# Reshaping a nanobody against a Chthoniobacter response regulator

Our target was a response regulator receiver protein from Chthoniobacter.

Target sequence: MNTNSEHGGRLKVLVVDDEPTILFTLKRILEHAGYEVHTAQSGREGWQTFQQGQWDLVTLDRSMPEMNGEEVAAEIRRVAPKTPIVLITGFTGAVVRTWLFDAILGKPFRPAELLDHLRLVLAKYAQPTQRQVA

Starting nanobody, numbered sequentially like the target: QVKLQESGGGLVQPGGSLRLSCASSVPITIFKLMGWYRQAPGKQRELVAGIWRDGTTNYADSVKGRFTISRDDAKNTVFLQMNSLTTEDTAVYYCNAELALTGLLIFYWGQGTQVTVSS

Here is the predicted structure of the unmutated complex.
């Protein structure tokens, strides 16, 4: 089950949410599943952190002060159009710019649902292996 | 892997017509919603028309009465018939599909087809 082991190259995830309890919870769930997780507590910090590395997945909360999740996604799309972006939100509000995201994950969710959903999103980008040992 | 392929774009004179097609590599009955968006240079992408699995449709105000969206489930294809075209309709048109699972919406996009309306 440890296909994401450190020696095999763990998938690197940036989690952006202005609520510290949510960040802590998401980080614990994803790290237990074998992801390398980095967190940001604001949209601005998330954008700055994104620019400082290479990422396999970004999750964004929609409602953040000053720079919301749609605005962060727009910046990421401009410089990294292929990076998978998941919006995490309640389904009570309309998402206007859906083309910025690969998926929308609705709150609330259980840890297993989060993990299953992220695996489905990452499978969108699965390709025949690069020319290396399979 | 889901793939959407648009076709039918091109150059047309004002007042003319075009029919866009979006072929899906999978049955389109799996999607909650399919539709067309467009993006002109320097503008935000905007919804043009949508069609739900049950056949219900909606249209942007700017295209009502001129454009018709339809689907052919047997051919796994969605169509956009565009009549009475004006230069304001010049844009790249993108096919979109939404897969709805419990607690998750996944979006698929085609690569786009150019529609140019000019004299």

Every structure and binding outcome here is a computed prediction, with no experimental measurement behind it.

## L104Y + I106L

The first candidate, L104Y + I106L, changed the binder's CDR3 loop, where L104 rested against the target's L105, H117 and L120, and I106 against the target's K124. With these changes, the binder was expected to bind far less tightly than the start, our initial working design.

The complex could not be modelled with confidence, so we had no new contacts to read. Tyrosine may have been too bulky for the leucine's place, but I106L could also have contributed.

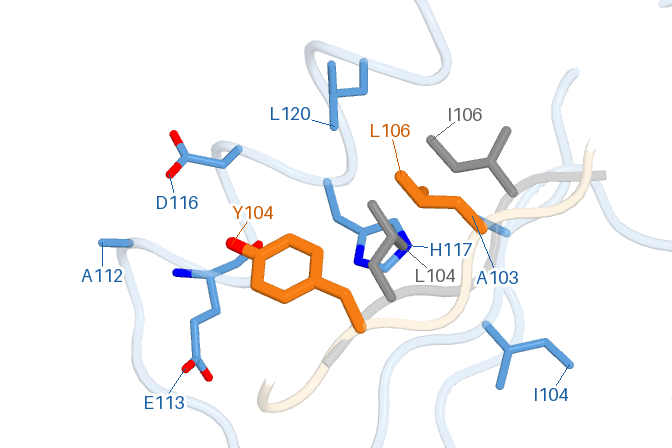
L104Y + I106L near target residues I104, H117 and L120, with old side chains in gray, new ones in orange and the target in blue. In every panel, a dashed line is a polar contact in that particular model; the text goes by what most predictions agree on, which may be fewer bonds.

## G103Y

Next came G103Y, at a CDR3 glycine that hydrogen bonded, backbone to backbone, with the target's G106. Predicted binding after this change was sharply reduced.

No reliable pose emerged. Glycine lets a backbone come very close to its partner, and a large ring there may have obstructed that approach.

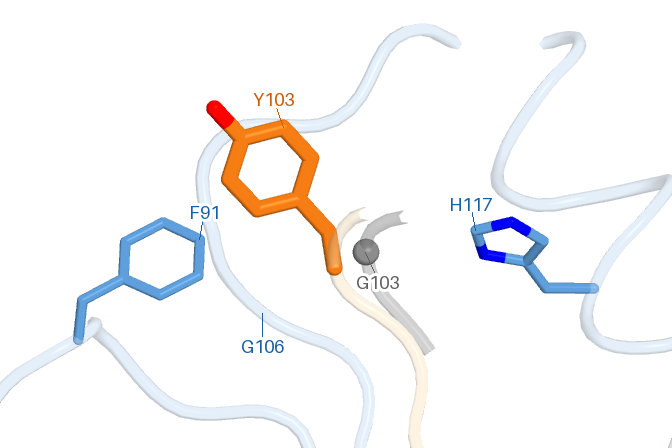
G103Y beside target residues F91, G106 and H117.

## L104V + F107L

L104V + F107L shortened the leucine and brought in another CDR3 position. The binder's F107 lay against the target's T98, A103 and I104, and hydrogen bonded to D102 and K124. Incorporating the pair was predicted to reduce affinity greatly.

The binder's placement was uncertain. Both replacements were smaller and could have left hydrophobic surface uncovered, though we couldn't apportion the loss.

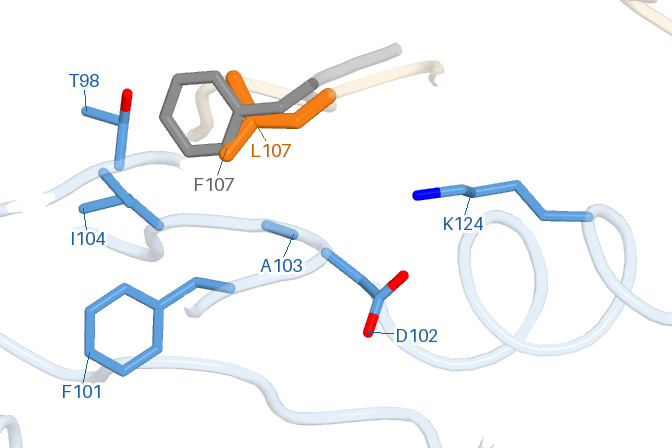
F107L among target residues T98, F101, A103 and I104.

## L104Q + I106W

In L104Q + I106W, the leucine against the target's L105, H117 and L120 turned polar, and the isoleucine against K124 became bulky. As a result, much of the predicted affinity was lost.

Again we had no trustworthy complex. An amide is plausibly a poor partner for the target's leucines, but the tryptophan's effect was not tested separately.

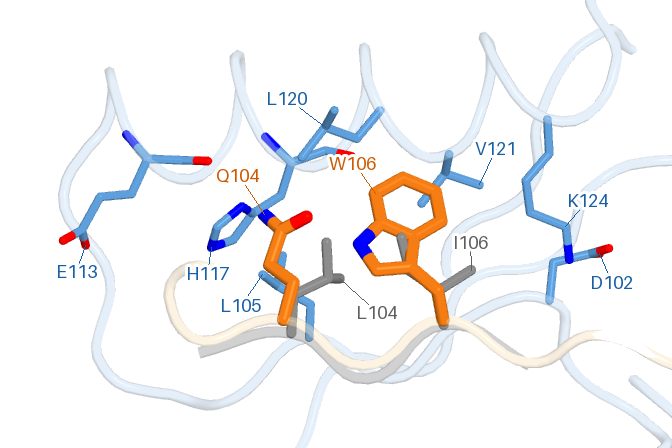
L104Q + I106W, laid onto the earlier design's pose, near target residues L105, H117, L120 and K124.

## G103F + L105F

G103F + L105F put rings on residues whose backbones paired with the target's strand, the binder's G103 with G106 and its L105 with I104. This one was worth a look because it was predicted to impair binding severely.

The model settled on no dependable arrangement. The result echoed G103Y, so crowding at 103 could have been enough, whatever L105F did.

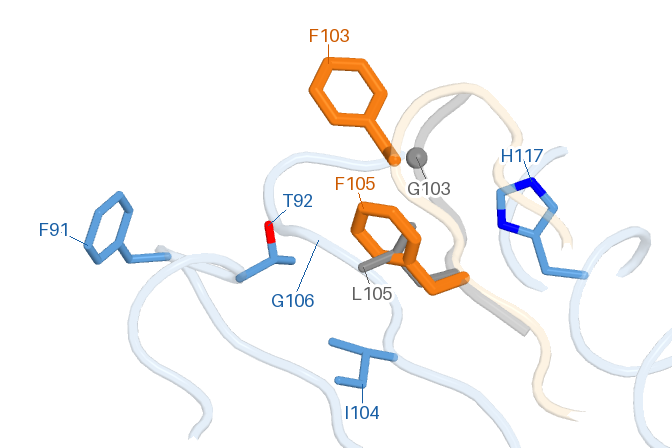
G103F + L105F near target residues F91, I104 and G106.

## T102N + L104Q + Y108H

Then we had T102N + L104Q + Y108H, all in CDR3. T102's backbone bonded to the target's H117, L104 sat against L105, H117 and L120, and Y108 leaned on K124. With these changes, the binder was expected to hold on much more weakly.

Its pose was unresolved. L104Q was a suspect, having appeared in an earlier weak candidate, but it had company both times.

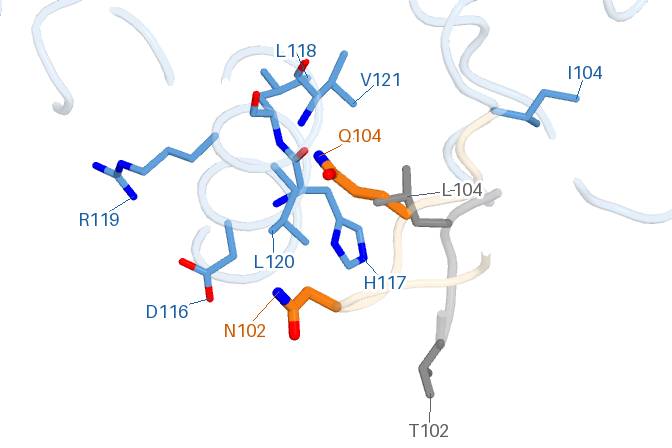
L104Q and T102N, laid onto the earlier design's pose, near target residues H117, L120 and V121.

## L105I

L105I swapped isomers at the binder residue whose backbone bonded to the target's I104. Binding after this change was improved, by prediction, and the candidate became the working design.

I105 kept that bond, while the binder's framework Q1 lost its hydrogen bond to the backbone of the target's K124. The contacts didn't explain the gain. Isoleucine branches at the beta carbon and favors an extended backbone, so it may have steadied the strand pairing.

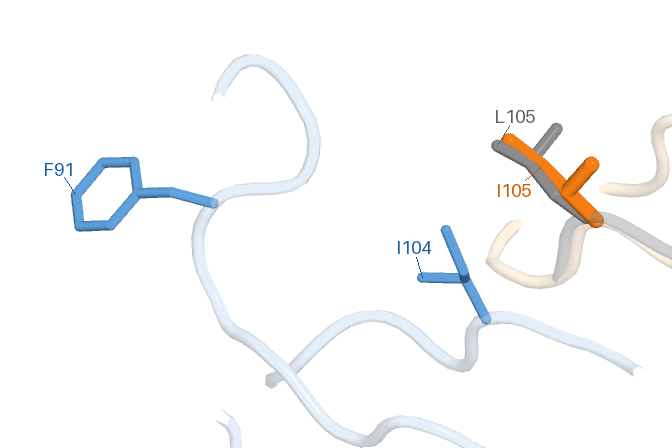
L105I beside target residues F91 and I104.

## G103D + I105V

G103D + I105V revisited the binder residues paired with the target's G106 and I104. Incorporating them was predicted to cut affinity sharply.

The pairing survived, but D103 sat close to the target's E113, and the binder's T102 lost its backbone bond to H117. Repulsion between the negative charges was a likely cost, with the valine's share unknown.

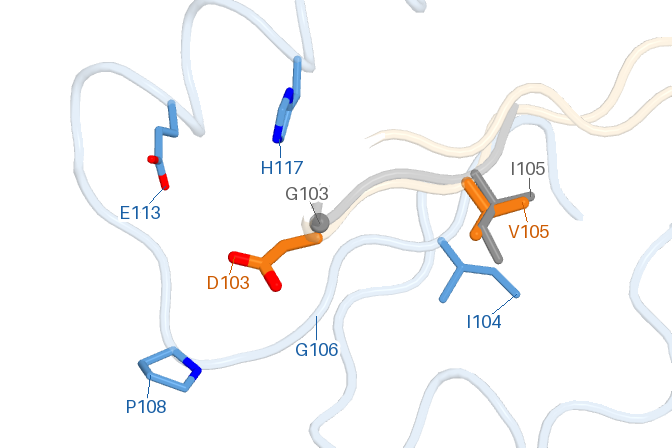
G103D + I105V near target residues I104, G106, E113 and H117.

## I105V + F107I

I105V + F107I trimmed the isoleucine paired with the target's I104 and removed the ring lying on T98, D102, A103 and I104. As a result, predicted affinity was lost, though less dramatically.

The hydrogen bonds at both positions remained, and I107 touched the target's F101 but no longer A103. Perhaps a branched chain covered this patch less well than a flat ring, although the valine may have mattered too.

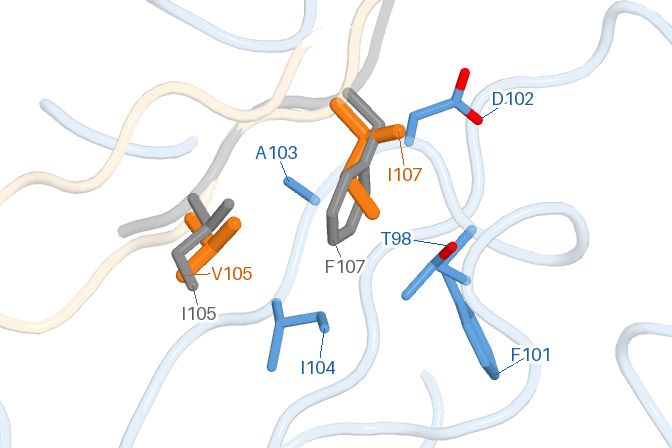
F107I and I105V near target residues T98, F101, A103 and I104.

## L101I + G103S + L104M

Next was L101I + G103S + L104M. In the working design's CDR3, L101 only grazed the target's L120, G103 paired with G106, and L104 contacted L105 and H117. The combination was notable because it was predicted to impair binding badly.

I101 now met the target's H117, S103 kept the pairing, and M104 also reached A103. Yet the binder's T102 lost its backbone bond to H117, and its I106 came away from K124. The added contacts may have come at the price of a shifted loop.

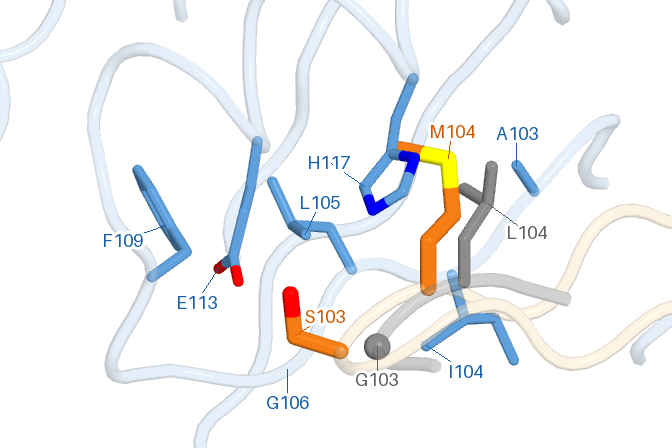
L104M and G103S near target residues A103, L105, G106 and H117.

## I106T + F107Y + Y108F

I106T + F107Y + Y108F altered the phenylalanine on the target's T98, A103 and I104, along with its neighbors, which rested on K124. With these changes, the binder was expected to bind far more loosely.

We got no credible pose. Added hydroxyls may have suited these packing sites poorly, but no single change could be blamed.

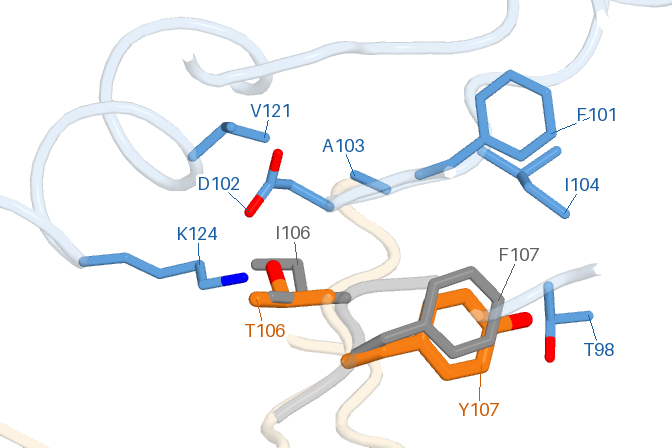
F107Y and I106T, laid onto the earlier design's pose, near target residues T98, A103, I104 and K124.

## F107R

F107R on its own replaced the ring against the target's T98, D102, A103 and I104 with a long, positive side chain. Predicted binding afterward was greatly reduced.

The binder could not be placed reliably. Even with the acidic D102 nearby, this patch seemed to favor a nonpolar ring over a charge.

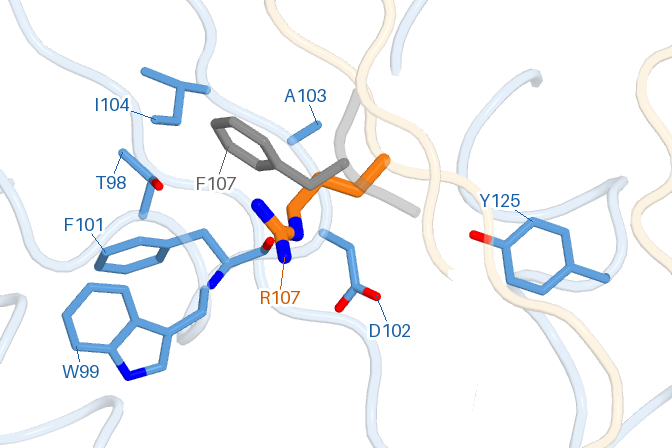
F107R among target residues T98, F101, D102 and I104.

## L101R + G103N + I105T

L101R + G103N + I105T changed the leucine brushing the target's L120 and the residues paired with G106 and I104. Incorporating them was predicted to boost affinity, and all three entered the working design.

R101 only skimmed the target's H117 and L120, while T105, beta-branched like isoleucine, preserved its backbone bond. N103 kept the pairing and added a hydrogen bond to the backbone of the target's P108. A compact, neutral amide could offer that bond without aspartate's charge, an attractive explanation that this combination couldn't prove.

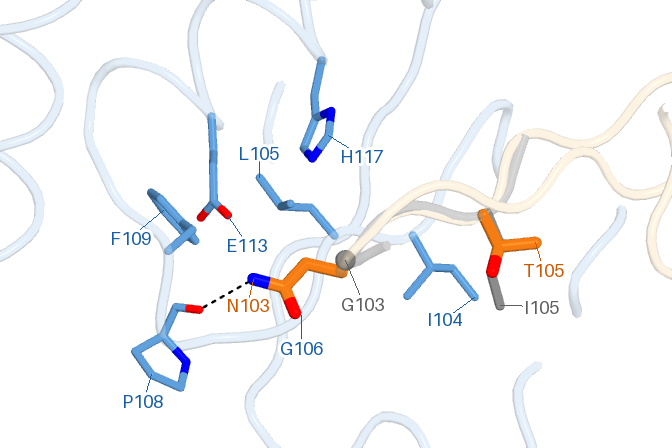
G103N and I105T near target residues I104, G106, P108 and E113.

## R101Q + N103S + F107L

In R101Q + N103S + F107L, we exchanged the arginine skimming the target's H117 and L120, the asparagine bonded to G106 and P108, and the ring over A103 and I104. As a result, a great deal of predicted affinity was lost.

Q101 remained peripheral. S103 bonded to the target's H117 instead of P108, L107 traded A103 for F101, and the binder's T102 lost its backbone bond to H117. Giving up the amide or the ring could each have hurt.

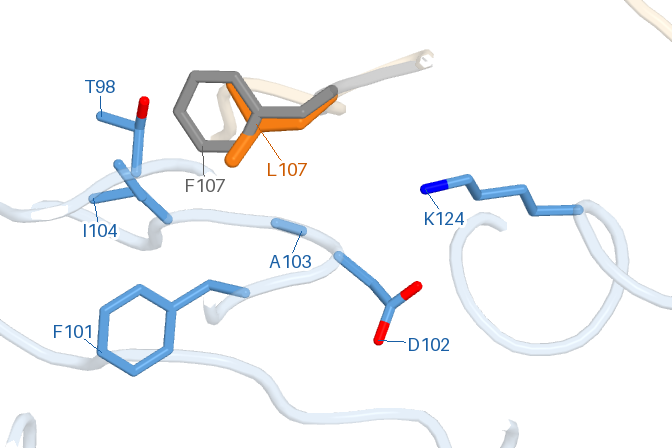
F107L beside target residues T98, F101, A103 and I104.

## F107Y

F107Y, this time alone, added just a hydroxyl to the ring on the target's T98, D102, A103 and I104. It deserved attention because it was predicted to impair binding heavily.

Y107 kept the hydrogen bonds and most of the packing, apart from that on D102, so the contacts hardly explained so large a loss. Possibly the hydroxyl was sheltered from water without finding a partner.

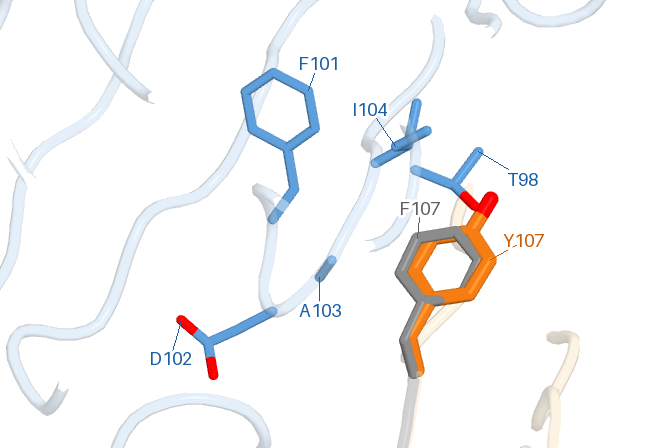
F107Y against target residues T98, D102, A103 and I104.

## L104S

L104S put a small polar residue in place of the leucine touching the target's L105 and H117. With this change, the binder was expected to bind much less tightly.

No convincing complex formed in the model. Here position 104 was isolated, and the loss suggested that the leucine's nonpolar bulk helped anchor the loop between the target's strand and helix.

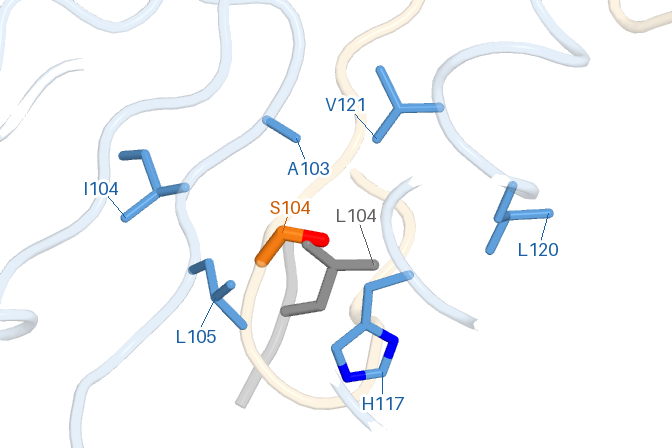
L104S, laid onto the earlier design's pose, near target residues L105, H117, L120 and V121.

## R101V + Y108W

R101V + Y108W replaced the arginine at the fringe of the target's H117 and L120, and the tyrosine on K124. Predicted binding after these changes was improved, and both joined the working design.

V101 settled against the target's L120, and W108 stayed on K124. The binder's L104 regained L120, and its T102 exchanged the backbone bond to H117 for other hydrogen bonds to E113 and H117. Valine may have seated the loop better on the helix, and tryptophan may have covered more of the lysine's hydrocarbon stem, but their effects weren't separated.

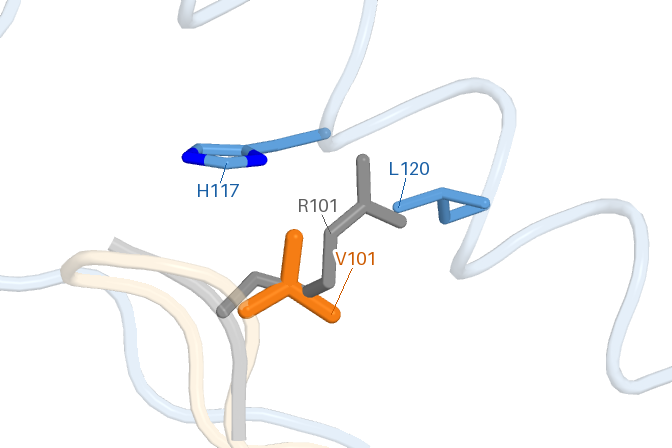
R101V beside target residues H117 and L120.

## What this target wants from a binder

That candidate was the best overall, carrying L101V + G103N + L105T + Y108W relative to the start. It was predicted to bind far better than the start, with a confidently modelled interface.

Final sequence: QVKLQESGGGLVQPGGSLRLSCASSVPITIFKLMGWYRQAPGKQRELVAGIWRDGTTNYADSVKGRFTISRDDAKNTVFLQMNSLTTEDTAVYYCNAELAVTNLTIFWWGQGTQVTVSS

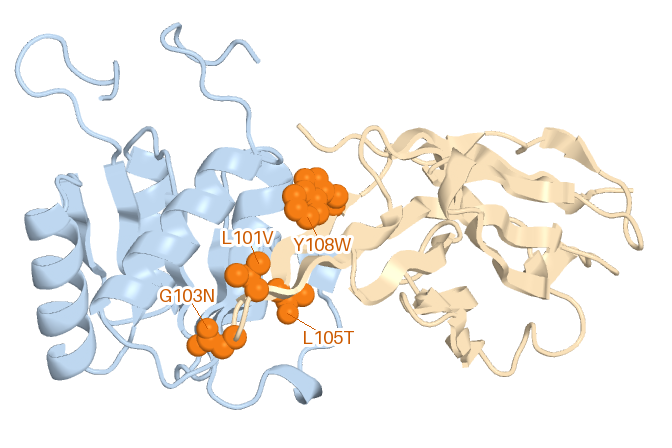
The whole final complex, with the target pale blue, the binder pale orange and side chains that differ from the start as orange spheres.

So what did the predictions favor? They favored a CDR3 running along the target's strand, with the backbones of binder positions 103, 105 and 107 bonded to the target's G106, I104 and D102. On that frame, they favored leucine at 104, against the target's L105, H117, L120 and V121, and phenylalanine at 107, against T98, A103 and I104. Every candidate that replaced either had weaker predicted binding.

At binder position 105, beta-branched isoleucine or threonine was favored, while valine appeared only in weaker combinations. With less certainty, since they arrived alongside other changes, the predictions favored a neutral amide at 103 reaching the target's P108, a small hydrophobe at 101 on L120, and tryptophan at 108 on K124. The binder's T102 supplied hydrogen bonds to the target's E113 and H117, and its framework R45 and W109, never varied, rested on the target's W99.

The predictions argued against an aromatic ring at binder position 103, and probably against an acid there, close to the target's E113. They also disfavored a small polar residue at 104, and arginine or even tyrosine's added hydroxyl at 107.